Mutating a nanobody against a nuclear transport factor 2 family protein

The target is a nuclear transport factor 2 family protein from Pseudonocardiaceae. Its site centres on an alanine-rich helix with an aspartate near each end, flanked by another helical stretch, a short strand and loops. All structures and binding outcomes here are computed predictions, not measurements.

Target sequence: MTATPREVAHRLVEGISEQRWAELPDLYAEDTVVEQPFNPRPAVLRGRGDLAAHFAAAADRPLRVKAKNVVVHETTDPEVVVMEYDYDVDAQGRTGTVGNVLVLRVRDGRIVSSRDYHDHGAIAAIVAG

Starting nanobody, the initial running best: QVQLVESGGGLVQTGDSLRLSCAASGRTFSDYVMGWFRQAPGKERELVAAIGATSGIAYYADFAKGRFTISRDNAKNMLYLRMSSLKPEDTAVYYCAARRAGDASGGFSSIDYWGQGTQVTVSS

Here is the predicted structure of the unmutated complex.
């Protein structure tokens, strides 16, 4: 039974919250494209290999995030969902909450594209303390 | 700058094992997520395995699961790939790759360093 876009969105943020970094690349299609439009240093992750490197790097960071207030909006395109959520950030006792929006296209139970709108400046400020 | 030099490739028979090594020099090795990629003639380069800078968390492509093991020794600036149960389909040039771990803000890193590659040929 193929996971729906809503189910895949929930699995992504749940996996991040539970730090299941090694499992997360498998949520993505082999030819996936992931962007961070609010990143002041623009970059694109292309393919599951880039996602694997990204999540391996996330495992090394001295911070934890937990998603809360997750709302998934379905759109008129059955492949596309918009997910809003907050991250509770804990960087070695320095804490804060930041909002996030992801626009995911999911096909055959895998993320084929994603635009990840994060507040990179707010996260960096919490980490810097 | 990071410089990467692969070694350990060669001609082997189906079913053999082989261990590839990658020596890294330059900036601090522990700042980098490391990976092995391979490219067969006429095909696109594809990920084999990746390993985190300090966490040791590894990801494997489906064809590598159960047969290949990625590891690193940060004290010696070495990355390894142990390949077992080799098949003719594993014939390729194998590349060591390094990417700076992402920044604290969750941003993507775009910096990639590649080795020159080492040939692995598996005969039937």
């Amino acid at each position: 039974m193929t996971a729906t876009p809503r189910e895949v969105a929930h699995r992504l943020v749940e996996g991040i919250s539970e730090q299941r970094w090694a499992e997360l690349p498998d949520l993505y299609a082999e030819d996936t494209v992931v962007e961070q439009p609010f990143n002041p240093r623009p970059a694109v992750l292309r393919g599951r290999g880039d996602l694997a490197a990204h999540f391996a790097a996330a495992a090394d960071r001295p911070l934890r995030v937990k998603a809360k207030n997750v709302v998934v909006h379905e759109t008129t395109d059955p492949e596309v969902v918009v997910m809003e959520y907050d991250y509770d950030v804990d960087a070695q006792g320095r804490t804060g909450t930041v909002g996030n929006v992801l626009v995911l296209r999911v096909r055959d139970g895998r993320i084929v594209s994603s635009r990840d709108y994060h507040d990179h400046g707010a996260i960096a400020a919490i980490v810097a303390g | 700058q990071v410089q990467l030099v692969e070694s350990g490739g060669g001609l082997v028979q189906t079913g053999d094992s082989l261990r590839l090594s990658c020596a890294a020099s330059g900036r601090t090795f522990s700042d980098y997520v490391m990976g092995w990629f391979r490219q067969a003639p006429g095909k696109e380069r594809e990920l084999v395995a990746a390993i985190g800078a300090t966490s040791g968390i590894a990801y494997y492509a489906d064809f590598a699961k159960g047969r290949f093991t990625i590891s690193r020794d940060n004290a010696k600036n070495m990355l390894y790939l142990r390949m077992s149960s080799l098949k003719p389909e594993d014939t390729a040039v194998y590349y060591c790759a390094a990417r700076r771990a992402g920044d604290a803000s969750g941003g993507f890193s775009s910096i990639d360093y590649w080795g020159q590659g080492t040939q692995v040929t598996v005969s039937s």

Trial 1 changes G to A at position 106 in the binder's CDR3 loop, where glycine makes a backbone hydrogen bond to target Q36. Next to the running best, the variant is predicted to bind about equally well, and it is not kept. The bond moves to target N39 and binder S105 loses target H120, apparently an even trade.

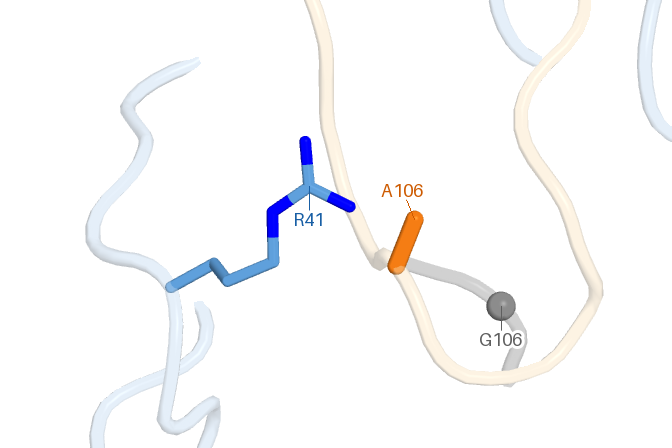
G to A at position 106 near target R41, with the old side chain gray, the new one orange and target residues blue. Only one of the repeated predictions is pictured each time, with dashes for its possible hydrogen bonds; the discussion ignores those that don't recur across predictions.

Trial 2 combines V to Y at position 33, S to G at 55, Y to D at 59 and F to Y at 108. V33 rests on the target's helix alanines, S55 and Y59 hydrogen-bond to target D60 and D26 respectively, and F108 nestles among target residues including V34, L45 and H54. With these mutations, predicted binding weakens sharply. No reliable pose emerges, though an aspartate near target D26 could be repelled.

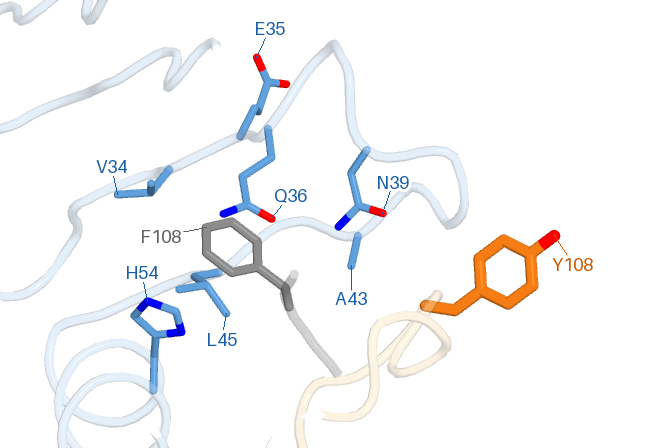
F to Y at position 108, overlaid on the earlier pose near target V34, L45 and H54.

Trial 3 takes V to I at position 33, R to V at 99, S to L at 105 and S to G at 110. V33 lies on the helix, R99 forms a salt bridge with target D50, S105 meets target H120, and S110 has no stable partner. Introduce these and what you get is a large decline in predicted binding. The binder's placement is too uncertain to show why.

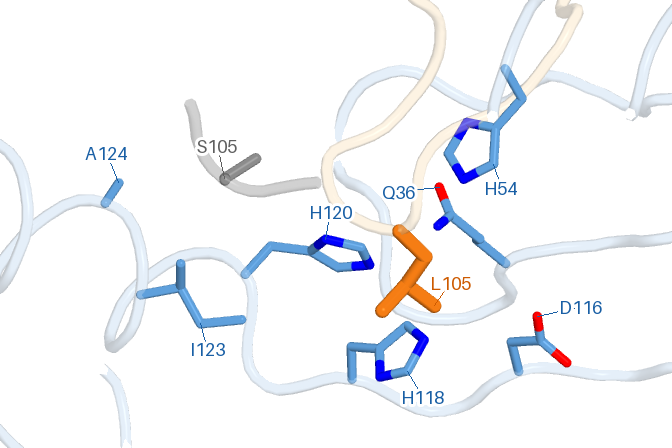
S to L at position 105, overlaid on the earlier pose near target H120, I123 and A124.

Trial 4 pairs G to Q at position 106, whose backbone bonds to target Q36, with S to G at the unengaged position 110. This variant is predicted to bind better than the running best, and replaces it. Q106 makes a backbone hydrogen bond to target N39 and also bonds to target R41, while neighbouring residues release target H120 and V127. Glutamine's polar reach may supply what alanine could not, but the trial does not separate the two mutations.

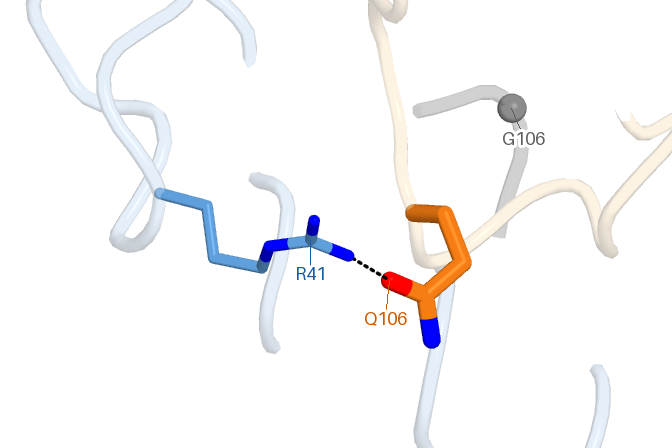
G to Q at position 106 beside target R41.

Trial 5 changes A to V at position 53 in CDR2, where the backbone hydrogen-bonds to target D60. With valine, predicted binding weakens greatly, and no dependable pose remains. A branched side chain may crowd the turn that cups this aspartate.

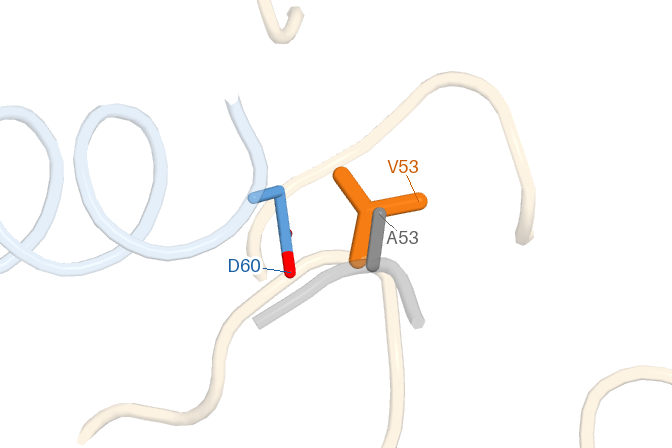
A to V at binder position 53 beside target D60.

Trial 6 makes V to F at position 33, which sits on target A53, A56 and A57, and F to L at 108, which spans target V34, E35, Q36, A43, L45 and H54. The result is a decline in predicted binding. The pose shifts, F33 lacks the A57 contact, and L108 only grazes the target. Extra bulk at one position and lost coverage at the other could both contribute.

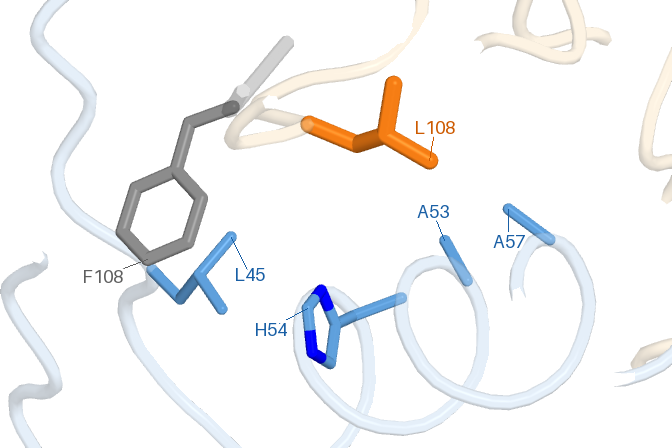
F to L at position 108 with target L45, A53, H54 and A57.

Trial 7 brings Y to L at position 59, G to V at 107, F to H at 108 and I to V at 111. Y59 lies against target P25, D26 and A52, F108 holds its broad patch, and the other two make glancing contact. Next to the running best, modelled binding is far worse. There is no trustworthy pose to assign blame from, although leucine cannot make tyrosine's hydrogen bond.

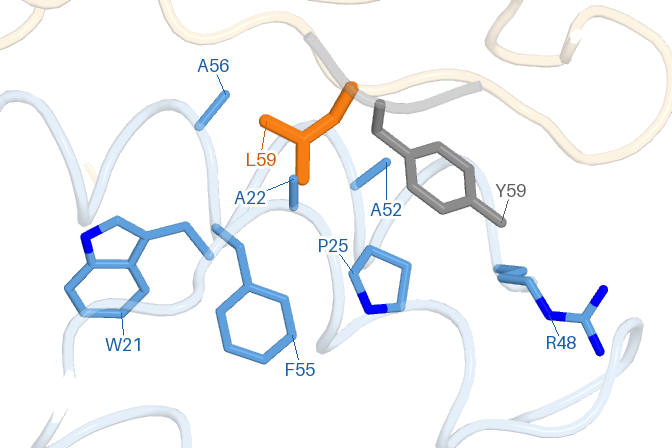
Y to L at position 59 near target P25, R48 and A52.

Trial 8 changes I to W at position 111, where isoleucine just brushes target D50 and A53. With tryptophan, predicted binding improves greatly, and the mutation is carried forward. W111 rests on target A53 and hydrogen-bonds to the backbone of target G49. Glycine and alanine leave a helix surface exposed, which probably suits a broad ring carrying its own hydrogen bond donor.

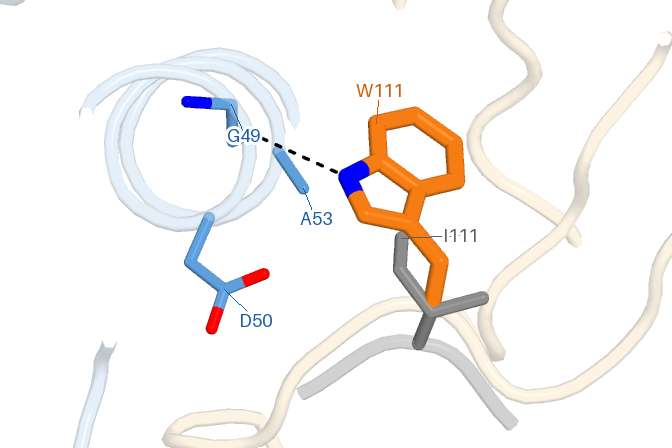
I to W at position 111 with target G49, D50 and A53.

Trial 9 combines T to H at position 54, Y to H at 59, S to L at 109 and G to R at 110. T54 and Y59 bond to target D60 and D26 respectively, while S109 skims target L45 and G110 skims target D50. Introduce these and predicted binding falls steeply. The pose is unresolved, so disruption at the aspartates is only a plausible cause.

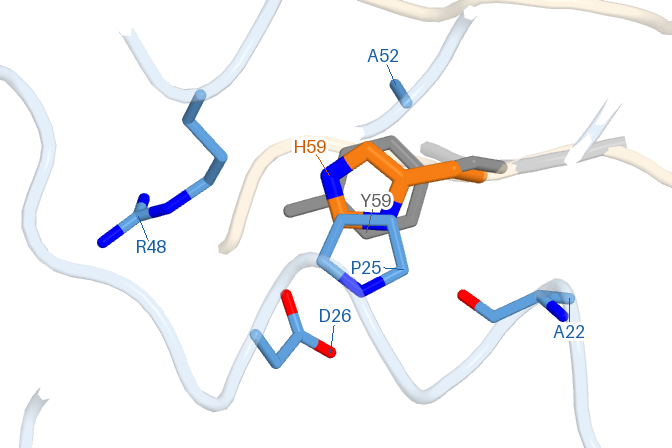
Y to H at position 59 near target P25, D26 and A52.

Trial 10 makes Y to N at position 59, the partner of target D26, and A to L at 104, which touches target R61. Against the running best, this variant is expected to bind far worse, and it has no credible pose. Asparagine may be too short to stand in for tyrosine, or leucine too large for its spot.

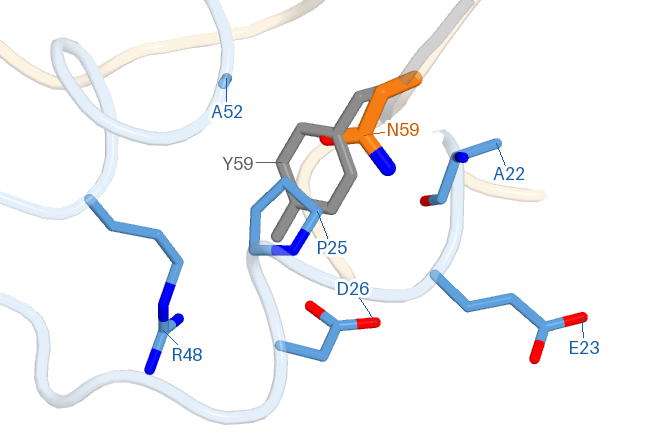
Y to N at position 59, overlaid on the earlier pose near target P25, D26 and A52.

Trial 11 changes G to K at position 52, lightly touching target A56 and D60, and R to K at 99, now against target A53. With both lysines, predicted binding weakens. K99 keeps its contact and K52 meets target A56, but binder T54 and S55 lose their backbone bonds to target D60. Binder E46 also nears the like-charged target E30. The disturbed CDR2 turn seems a likely cost.

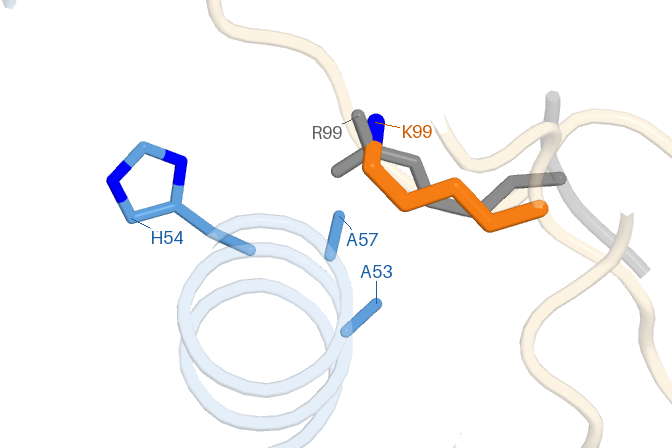
R to K at position 99 with target A53, H54 and A57.

Trial 12 tests V to I at position 33 alone, over target A53, A56 and A57. Add this one carbon and what you get is a decline in computed binding. I33 touches the same alanines, but binder A104 loses target R61 and binder F108 loses target V34 and E35. The larger side chain may nudge CDR3 out of place.

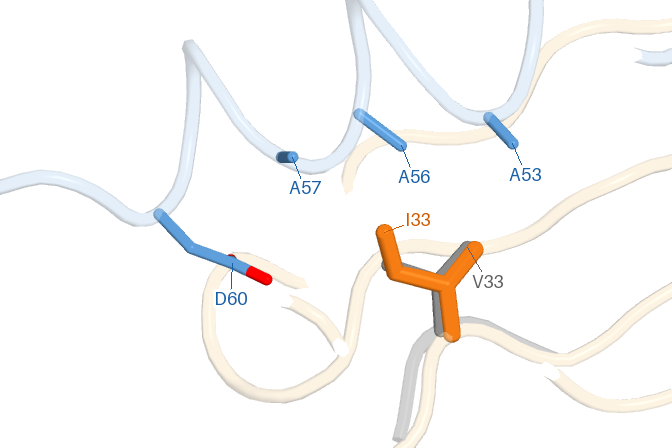
V to I at position 33 with target A53, A56, A57 and D60.

Trial 13 pairs A to K at position 101, which grazes target A57 and D60, with S to L at 105, whose backbone bonds to target N39. The variant is predicted to bind better and becomes the running best. K101 stays peripheral, while L105 settles against target I123 and A124, and binder F108 now rests only on target L45. Leucine's nonpolar contact may explain the gain, though lysine could contribute.

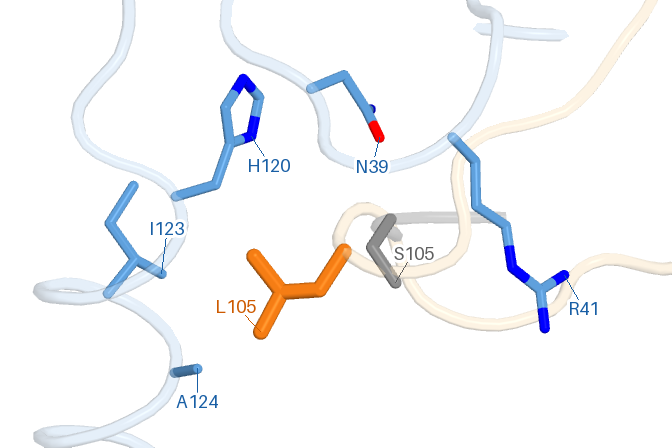
S to L at position 105 near target H120, I123 and A124.

Trial 14 changes F to M at position 108, against target L45. With methionine, predicted binding holds about steady, so phenylalanine stays. M108 lightly touches target A43, V44, L45 and H54, and binder R99 regains target A53. The aromatic ring appears dispensable in this background.

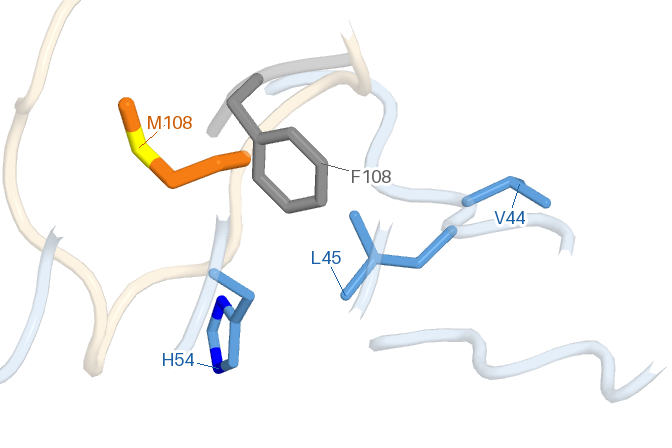
F to M at position 108 with target V44, L45 and H54.

Trial 15 combines I to V at position 57, R to V at 99, G to E at 102 and F to M at 108. I57 covers target W21, A22 and A59, R99 skims the helix, G102 has no lasting contact, and F108 leans on target L45. Introduce these and what you get is an improvement in predicted binding, so all are kept. V57 retains its partners, V99 remains marginal and E102 stays free. M108 now makes a backbone-to-backbone hydrogen bond with target V44 and lies against target L45, D50 and A53, while binder A104 and L105 gain helix contacts. Since methionine alone was neutral, the combination may help by reseating CDR3.

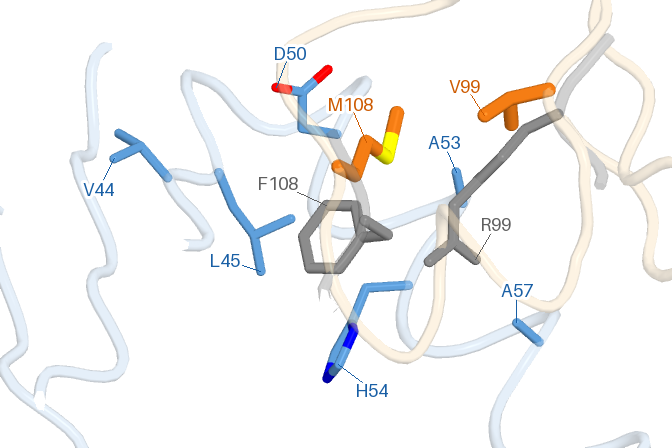
F to M at position 108 and R to V at 99 near target V44, L45, D50 and A53.

Trial 16 changes G to S at position 110, where glycine is in faint contact with target D50. Next to the running best, the variant is predicted to bind about equally well, and glycine stays. Serine hydrogen-bonds to D50, but losses elsewhere, including the salt bridge from binder D103 to target R41, may cancel the benefit.

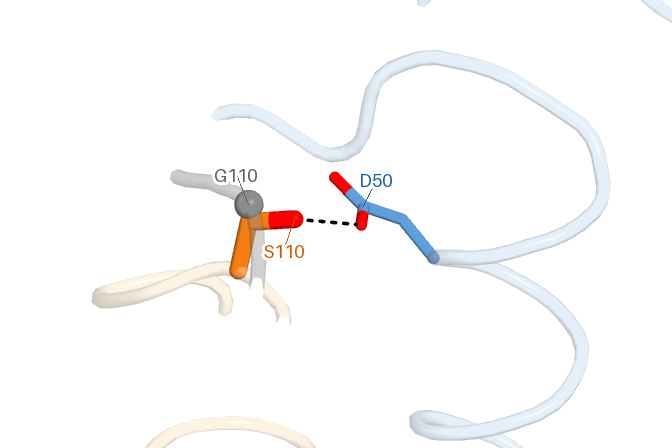
G to S at position 110 beside target D50.

The best design overall comes from trial 15 and is predicted to bind far better than the start. It differs from the start by V57, V99, K101, E102, L105, Q106, M108, G110 and W111.

Final sequence: QVQLVESGGGLVQTGDSLRLSCAASGRTFSDYVMGWFRQAPGKERELVAAIGATSGVAYYADFAKGRFTISRDNAKNMLYLRMSSLKPEDTAVYYCAAVRKEDALQGMSGWDYWGQGTQVTVSS

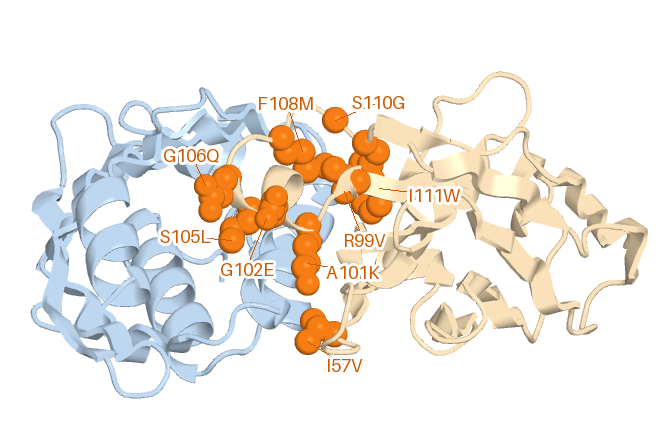
The final complex, with the target pale blue, the binder pale orange and side chains that differ from the start as orange spheres.

The predictions favor a binder that covers the target's alanine-rich helix with well-fitted nonpolar side chains. The clearest single gain is tryptophan at binder position 111, over target G49 and A53. Valine suits position 33, and leucine at 105 ends up against target A57, A58 and R61. Position 108 accepts phenylalanine or methionine beside target L45.

Around that core, the favored design supplies polar partners. Binder A53, T54 and S55 hydrogen-bond to target D60, binder Y59 and K65 engage target D26, and binder D103 and Q106 meet target R41 and N39 respectively. The predictions argue against extra bulk at binder positions 33 and 53. They also caution against replacing binder Y59, since every variant without it fares far worse, although each carries other mutations too.